The target was a phage protein with this sequence: MYSESEVRELITGYYWRTNLIEDQVYEYDSTSTAQYGIESVMPKAQGGTGDKVLIRVMMNDKNNRQLKKLISETSFVDEHEHKVSNPKNYHLLQLLKRGEKVSTIERLLDISERNIYNRIKQIVKVYMEAQL

The starting design was a 93-residue minibinder: SASEAFRKFLRLMRQIAERAKDPEIFPLMADLIKSAFRKMLEFAGDDLDFPRAALIVARKAADRAKPEMKEEEEQLYEELKEIYKEFKEAREQ

Predicted complex (target, then binder):
Amino acid sequence: MYSESEVRELITGYYWRTNLIEDQVYEYDSTSTAQYGIESVMPKAQGGTGDKVLIRVMMNDKNNRQLKKLISETSFVDEHEHKVSNPKNYHLLQLLKRGEKVSTIERLLDISERNIYNRIKQIVKVYMEAQL
Amino acid sequence: SASEAFRKFLRLMRQIAERAKDPEIFPLMADLIKSAFRKMLEFAGDDLDFPRAALIVARKAADRAKPEMKEEEEQLYEELKEIYKEFKEAREQ
């Protein structure tokens, strides 16, 4: 059971969570993994073989717990979204899930920032009732 | 296993992003992706984390799809959602 503030954060933080999920499930593969920008051109410091194995074991255990949490949190948003019956609120929810900025949402839906905030409250209420 | 099906799903999803332009290749890859997803569900037991993560991956791929492939990748995501829904409904009976 999520509190009202937790539900709001799961909705507004959905985009970030999906990015982290994708990053973790496409874990680094020595043959296909590429890091762009400054990291891709910098020399990499590497420890001995034992250090690599220990780091992977620690990262896998931590990543598994974090990954399960992220999946549960994003699935909560996805599994109840159909209960948001107001069409504009449903559209707002989809824009939030895509990580659109407030200014973009204002333009796309032709509503004020205050109206966005009030509609988020309405969406949160739907989710609070859905989890019961 | 569900993890083996998930790894195959991820590999196919990566390849589809690179090869989505070919209208003859995409339907074949989409069929393989759906097949891997169905196996994921078959082997999931009580823990649906792999199928749920697969849906997230498919959504992210559709969100970033090139305009010429947007409709096809969105349709794939919607079909995966329908497969998931049908599976859950079948288990509830």

All structures here were predicted, and every binding outcome was computed from their interfaces rather than measured.

## Trial 1: Positions 6 and 84

The first mutations were Phe6→Trp and Tyr84→Phe. On the binder's first helix, Phe6 had rested against target Val25, while Tyr84, on the fourth, only grazed target Glu79. When both went into the binder, predicted affinity fell sharply. The variant could not be placed reliably on the target. The larger tryptophan ring may have fitted poorly, but the starting design remained the working design.

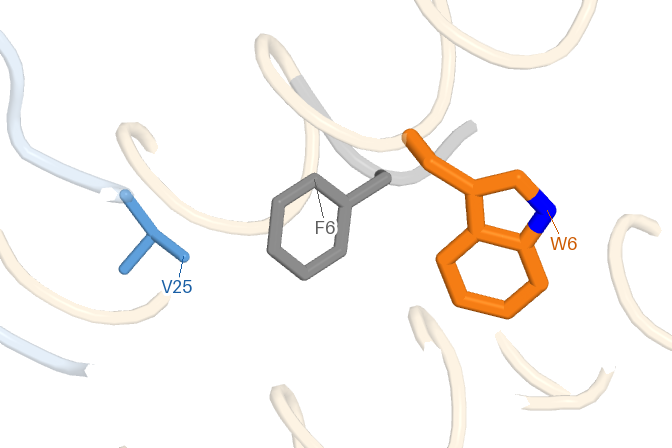
Phe6→Trp is shown near target Val25, with the variant laid onto the earlier pose, the old side chain gray, the new one orange and target residues blue. The close-ups each come from a single predicted structure, whose polar contacts are dashed; some don't hold up in repeat predictions, and the text doesn't count them.

## Trial 2: Positions 13, 56 and 63

This trial combined Met13→Phe, Ile56→Ser and Asp63→Ser. Met13 had brushed target Tyr26. On the binder's third helix, Ile56 lay against target Thr18 and Ile21, and Asp63 formed a salt bridge with target Arg98. The mutations were expected to lower affinity greatly and were dropped. No trustworthy binding arrangement emerged, perhaps because serine supplies neither isoleucine's nonpolar surface nor aspartate's charge.

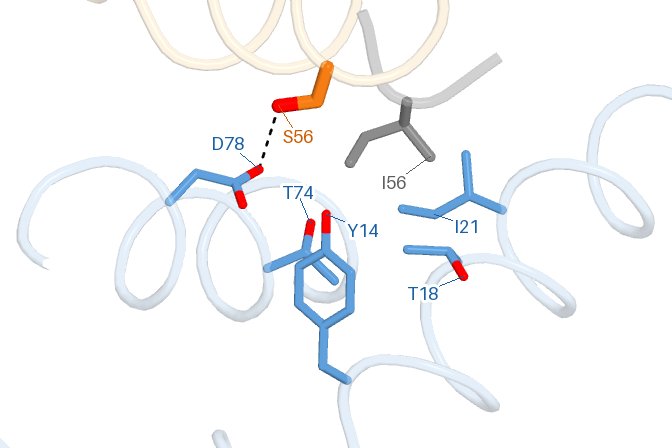
Ile56→Ser is shown with target Tyr14, Thr18, Ile21, Thr74 and Asp78.

## Trial 3: Positions 10 and 60

Next came Leu10→Arg and Lys60→Gln. Leu10 had touched target Val25 and Tyr26, while Lys60 hydrogen-bonded to target Thr18 and Asn19 and lay along Glu22. This variant was predicted to be a far weaker binder than the working design and was discarded. Its placement was uncertain. Adding charge at a hydrophobic contact and removing it beside a glutamate could each have hurt.

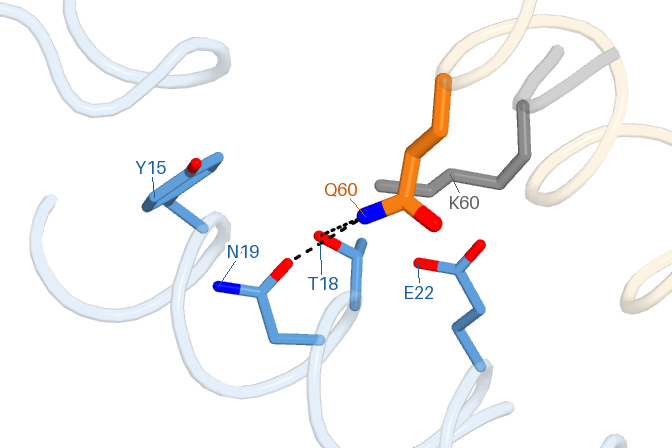
Lys60→Gln is shown with target Tyr15, Thr18, Asn19 and Glu22.

## Trial 4: Positions 52 and 74

The mutations were Arg52→Glu and Glu74→Gln. Arg52, on the third helix, had leaned on target Ile71 and paired with Glu79, whereas Glu74 scarcely reached target Arg98. The pair was predicted to be detrimental to binding and was not kept. Glu52 hydrogen-bonded to target Ser75 but sat near Asp78, suggesting repulsion, and Gln74 made no lasting contact. The binder shifted, also losing its Lys88 salt bridge to target Glu79.

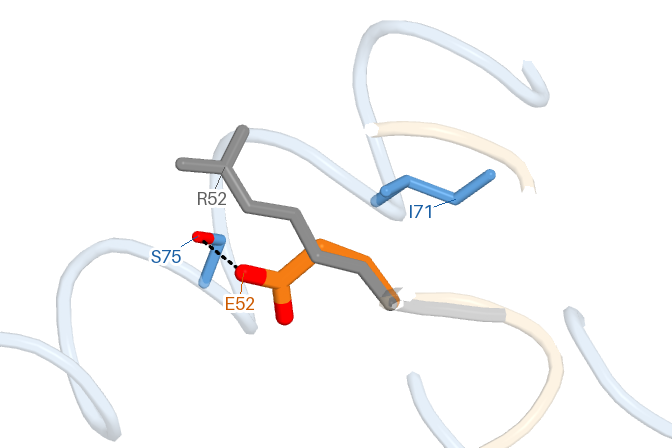
Arg52→Glu is shown with target Ile71 and Ser75, the old binder laid onto the new pose.

## Trial 5: Positions 53, 57 and 81

This trial introduced Ala53→Leu, Val57→Leu and Lys81→Arg. On the third helix, Ala53 had touched target Ile71 and Val57 had touched target Tyr26. Lys81, on the fourth, just reached target Glu81. With these mutations in the binder, predicted affinity rose, and the variant became the working design.

In the adjusted pose, Leu53 spanned target Val25, Met58 and Ile71, Leu57 lay against target Glu22, and Arg81 formed a salt bridge with target Glu81. Leucine plausibly filled hydrophobic space that alanine left empty, although no mutation was tested alone.

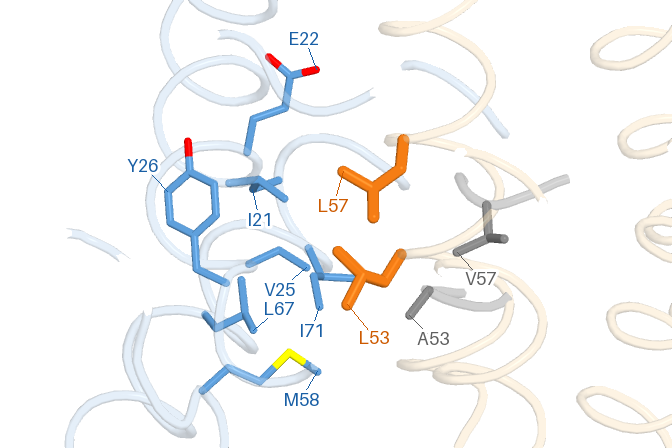
Ala53→Leu and Val57→Leu are shown among target Ile21, Glu22, Val25, Tyr26, Met58, Leu67 and Ile71.

## Trial 6: Positions 18 and 59

Here Glu18→Thr accompanied Arg59→Gln. Glu18 had touched target Ser40. Arg59, on the third helix, lay against target Tyr14 and Lys97 and hydrogen-bonded to Gln94, close to the like charges of Lys97 and Arg98. The mutations were expected to lower affinity and were set aside. Thr18 lost contact as the binder moved, and Gln59 touched and hydrogen-bonded to target Tyr14 alone. Relieving repulsion apparently did not repay the lost contacts.

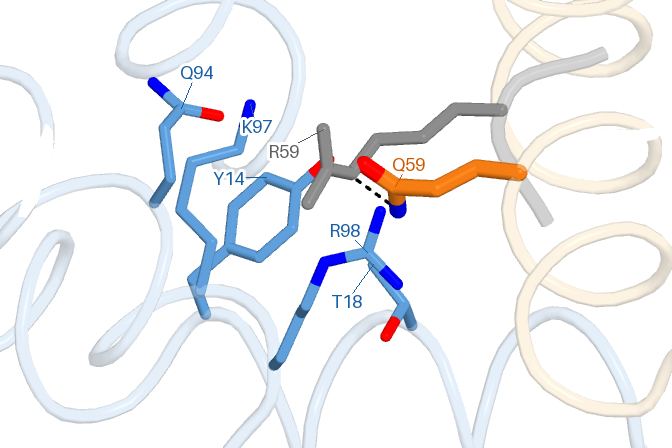
Arg59→Gln is shown with target Tyr14, Thr18, Gln94, Lys97 and Arg98.

## Trial 7: Positions 52 and 57

Arg52→Lys and Leu57→Ile both altered the third helix. Arg52 had lain across target Ile71 and Ser75 while pairing with Glu79, and Leu57 had touched target Glu22. The variant was a far weaker binder in the prediction, so the working design stood. Lys52 kept the packing but not the salt bridge. Ile57 added a contact with target Val25, which the binder's Leu53 lost as the pose moved. Reach and branching probably mattered even in these conservative swaps.

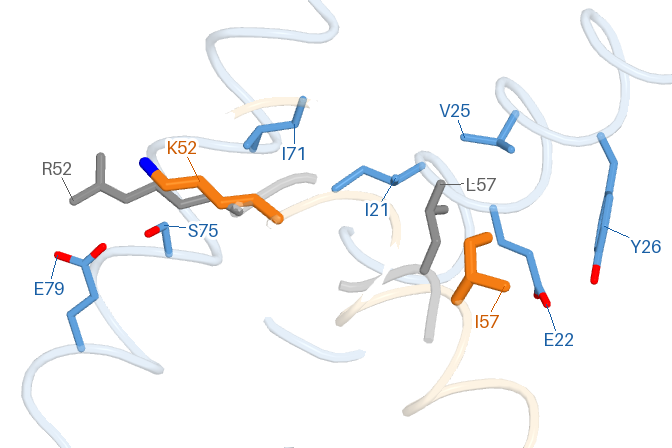
Arg52→Lys and Leu57→Ile are shown with target Ile21, Glu22, Val25, Tyr26, Ile71, Ser75 and Glu79.

## Trial 8: Positions 50 and 59

Phe50→Trp was paired with Arg59→Gln. Phe50, on the third helix, had rested on target Met59, while the binder's Arg59 touched target Tyr14, Gln94 and Lys97. The combination was judged likely to be detrimental to binding and was dropped. Trp50 found no stable partner, Gln59 only hydrogen-bonded to target Tyr14, and the binder's Tyr84 left target Glu79. The bulkier ring may have helped displace the binder.

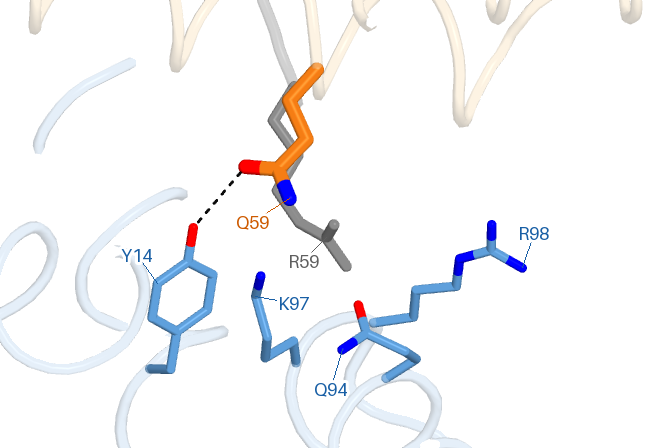
Arg59→Gln is shown beside target Tyr14, Gln94, Lys97 and Arg98.

## Trial 9: Positions 10 and 84

The next pair was Leu10→Ile and Tyr84→Asn. Leu10 now only skimmed target Val25, whereas Tyr84 lay against target Glu79 and hydrogen-bonded to it. When these entered the binder, computed affinity fell steeply, and neither was retained. Ile10 touched target Asp29, but Asn84 made no persistent contact, probably being too short to replace a ring. The binder's Arg59 also slipped away from target Tyr14 and Gln94.

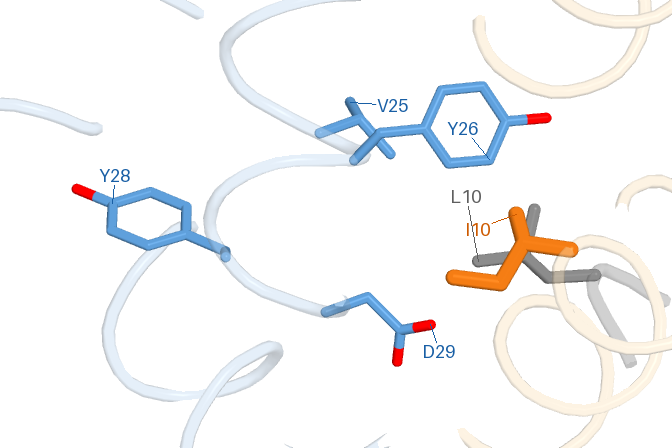
Leu10→Ile is shown with target Val25, Tyr26, Tyr28 and Asp29.

## Trial 10: Positions 53 and 57

This trial made Leu53→Lys and Leu57→Ile. Leu53 had sat among target Val25, Met58 and Ile71, and Leu57 against target Glu22. The mutations were expected to reduce affinity severely and were discarded. The prediction settled on no dependable complex. Burying lysine's charge in a hydrophobic patch was a plausible cause, though Ile57 had also appeared in the poorly performing variant of trial 7.

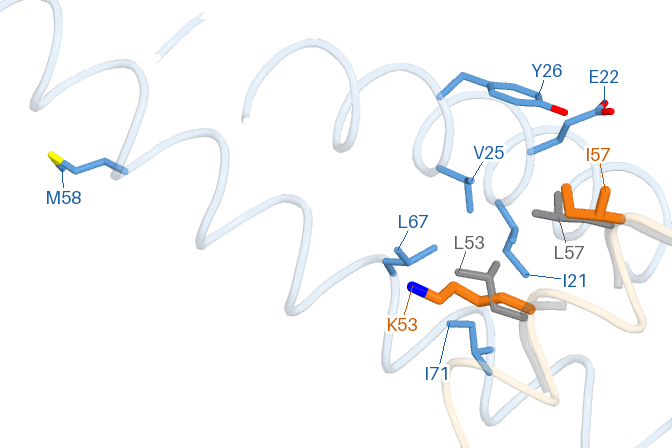
Leu53→Lys and Leu57→Ile are shown among target Ile21, Glu22, Val25, Tyr26, Met58, Leu67 and Ile71.

## Trial 11: Positions 50 and 53

Phe50→Leu came with Leu53→Tyr. Phe50 had covered target Met59, and Leu53 had contacted target Val25, Met58 and Ile71. This variant was modelled as a much weaker binder than the working design, which was kept. Leu50 merely brushed target Met58, while Tyr53 reached target Ile21, Val25, Leu67 and Ile71. Tyrosine's bulk may have forced the accompanying shift, which broke salt bridges from binder Arg14 to target Asp29 and from binder Asp47 to target Lys68.

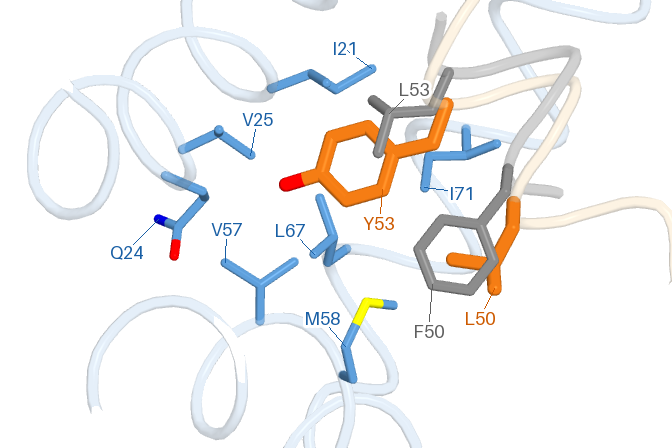
Leu53→Tyr and Phe50→Leu are shown with target Ile21, Gln24, Val25, Val57, Met58, Leu67 and Ile71.

## Trial 12: Positions 2 and 60

The mutations were Ala2→Val and Lys60→Arg. Ala2, at the start of the first helix, had no regular partner. Lys60 hydrogen-bonded to target Thr18 and Asn19 and lay along Glu22. The pair was predicted to be beneficial for binding, and both joined the working design.

Val2 stayed off the target. Arg60 preserved the hydrogen bonds and added a salt bridge with target Glu22, although the binder moved and lost some contacts elsewhere. Arginine's broad guanidinium group can serve several partners at once, a plausible explanation even though it was not tested separately.

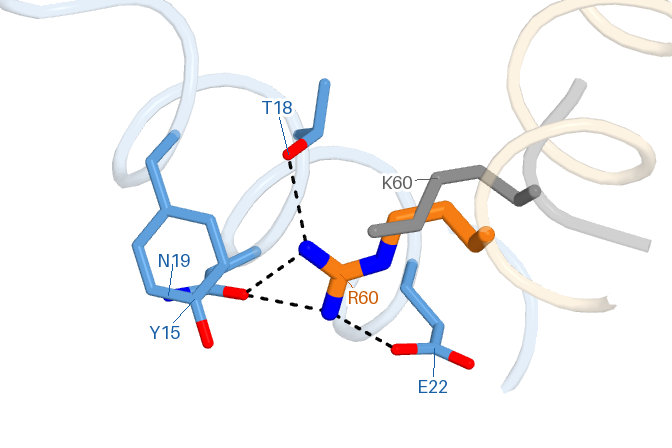
Lys60→Arg is shown with target Tyr15, Thr18, Asn19 and Glu22.

## Trial 13: Positions 11 and 88

Arg11→His was combined with Lys88→Tyr. Arg11, on the first helix, had no consistent target contact, while Lys88, on the fourth, formed a salt bridge with target Glu79. With both in the binder, predicted affinity dropped sharply, and they were rejected. Neither new residue engaged the target, and the pose changed. Losing the positive charge beside Glu79 was the most evident possible cause.

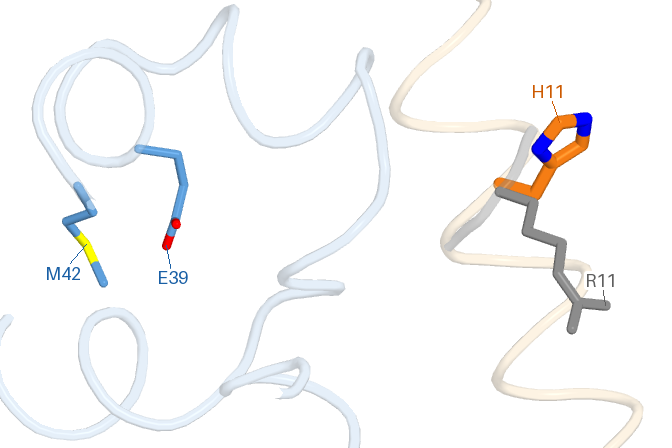
Arg11→His is shown with target Glu39 and Met42.

## Trial 14: Positions 49 and 85

This trial made Asp49→Ser and Lys85→Phe. Asp49, early in the third helix, now touched target Met59, and Lys85, on the fourth, had no lasting partner. The mutations were expected to raise affinity and were carried into the working design.

Ser49 settled against target Lys68, and Phe85 against target Glu79. As the binder repositioned, its Arg59 gained a salt bridge with target Glu81, and its Arg81 hydrogen-bonded to target His82 and the Asp78 backbone. The gain may have come from this closer engagement of the acidic helix as much as from either new side chain.

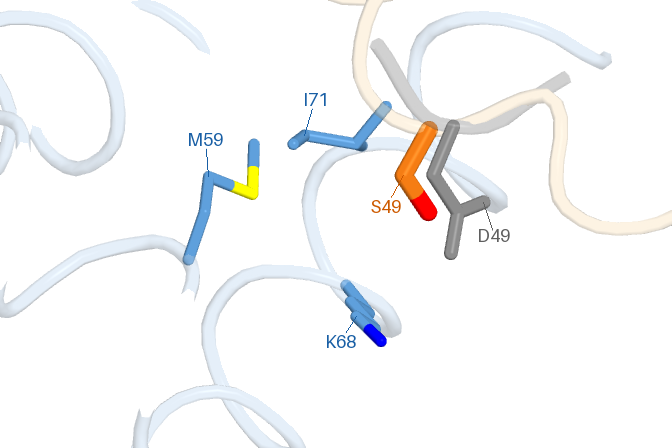
Asp49→Ser is shown with target Met59, Lys68 and Ile71.

## Trial 15: Positions 11 and 69

Arg11→Glu and Met69→Lys changed residues on the first and fourth helices that had no sustained target contact. The variant was essentially no different from the working design in predicted binding and was not adopted. Both new residues stayed clear of the target. Tolerance of a charge reversal at position 11 suggested that Lys88→Tyr had mattered more in trial 13.

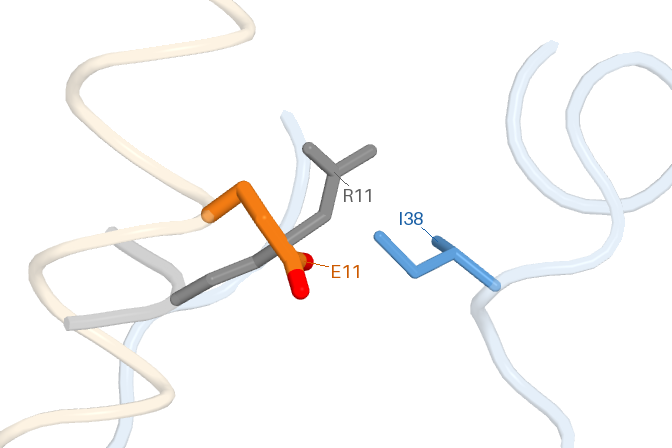
Arg11→Glu is shown with target Ile38.

## Trial 16: Positions 59, 64 and 84

The mutations were Arg59→Tyr, Arg64→Ile and Tyr84→Phe. Arg59 had paired with target Asp78 and Glu81 and hydrogen-bonded to Gln94. Arg64, on the third helix, had paired with target Glu22 and made a backbone hydrogen bond to Gly37. Tyr84 had touched and hydrogen-bonded to target Glu79. Together the mutations were predicted to be about neutral for binding, leaving the working design unchanged.

In a shifted pose, Tyr59 lay against target Tyr14 and Lys97, Phe84 still touched target Glu79, and Ile64 lost contact. Aromatic packing may have offset the missing polar bonds.

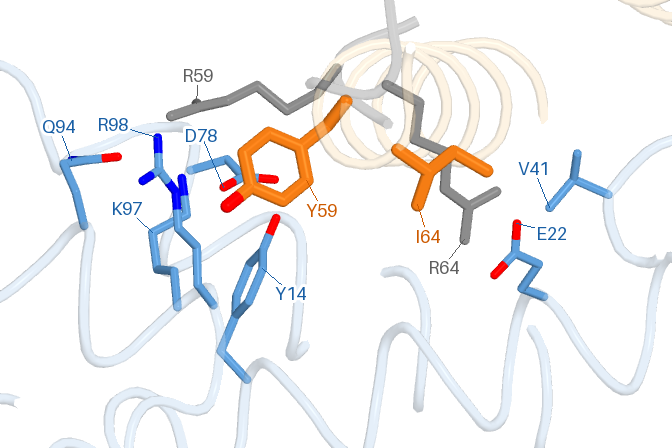
Arg59→Tyr and Arg64→Ile are shown with target Tyr14, Glu22, Val41, Asp78, Gln94, Lys97 and Arg98.

## Trial 17: Positions 53 and 60

Leu53→Ala and Arg60→Lys restored two starting residues. Leu53 had touched target Val25 and Ile71, while Arg60 linked target Thr18, Asn19 and Glu22. When both were put back, computed affinity fell greatly, and the variant was dropped. Ala53 reached only target Ile71, and Lys60 kept its hydrogen bonds without the salt bridge. New contacts from the first helix apparently could not compensate. This supported the value of Leu53 and Arg60 without separating their effects.

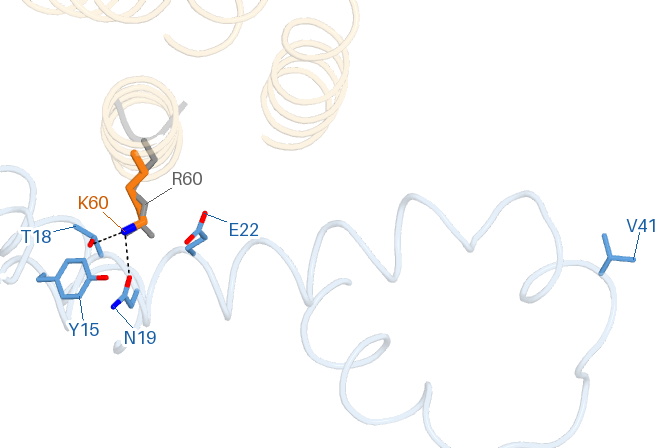
Arg60→Lys is shown with target Tyr15, Thr18, Asn19, Glu22 and Val41.

## Trial 18: Positions 17, 64 and 73

This trial combined Ala17→Met, Arg64→Val and Glu73→Asn. Ala17, on the first helix, had nestled against target Ile38 and Glu39. Arg64 had bonded to target Glu22 and Gly37, and Glu73, on the fourth helix, had touched target Ile38. The mutations were expected to lower affinity considerably and were not kept.

The pose moved, and none of the new residues held a contact. Because Arg64 had been replaced without net cost in trial 16, crowding by Met17 or loss of Glu73 beside this target loop may have contributed more.

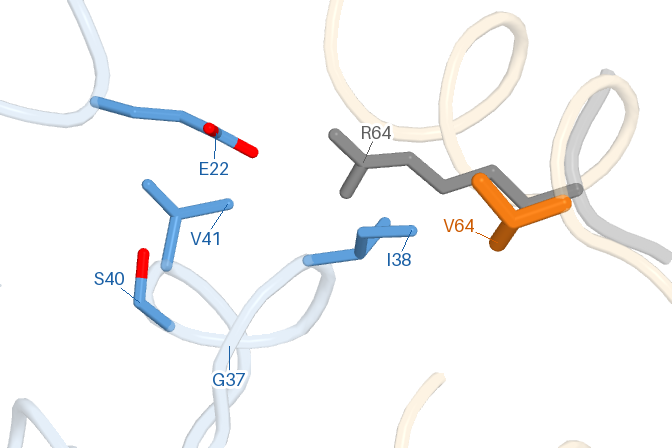
Arg64→Val is shown with target Glu22, Gly37, Ile38, Ser40 and Val41.

## The final design

The best design came from trial 14 and carried Ala2→Val, Asp49→Ser, Ala53→Leu, Val57→Leu, Lys60→Arg, Lys81→Arg and Lys85→Phe. It was predicted to bind far better than the start, with a confidently modelled interface.

Its sequence was: SVSEAFRKFLRLMRQIAERAKDPEIFPLMADLIKSAFRKMLEFAGDDLSFPRLALILARRAADRAKPEMKEEEEQLYEELREIYFEFKEAREQ

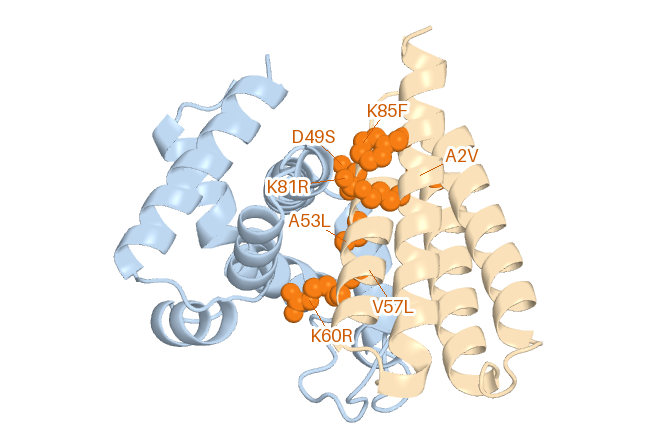
The whole final complex is shown with the target pale blue, the binder pale orange and side chains that differ from the start as orange spheres.

## What the predictions favored

The binder's third helix carried the core of the interface. The predictions favored leucine at position 53, against target Val25 and Ile71, flanked by hydrophobic Phe50, Ile56 and Leu57. They favored arginine at 60, for target Thr18, Asn19 and Glu22, and at 52, for target Glu79. Position 59 appeared to suit a large side chain, arginine or tyrosine, better than glutamine.

On the fourth helix, the favored arrangement set Lys88 and the rings of Tyr84 and Phe85 around target Glu79, with Arg81 near target Asp78 and His82. At the edges, binder Asp47 and Asp63 paired with target Lys68 and Arg98, while Met13, the small Ala17 and Glu73 met target Ile38.

Since mutations always came in groups, the cautions for individual positions were inferences. The predictions argued against charge, extra bulk or truncation at 53, isoleucine at 57, short polar residues at 56 or 84, and removing positive charge from the binder residues facing target Glu79.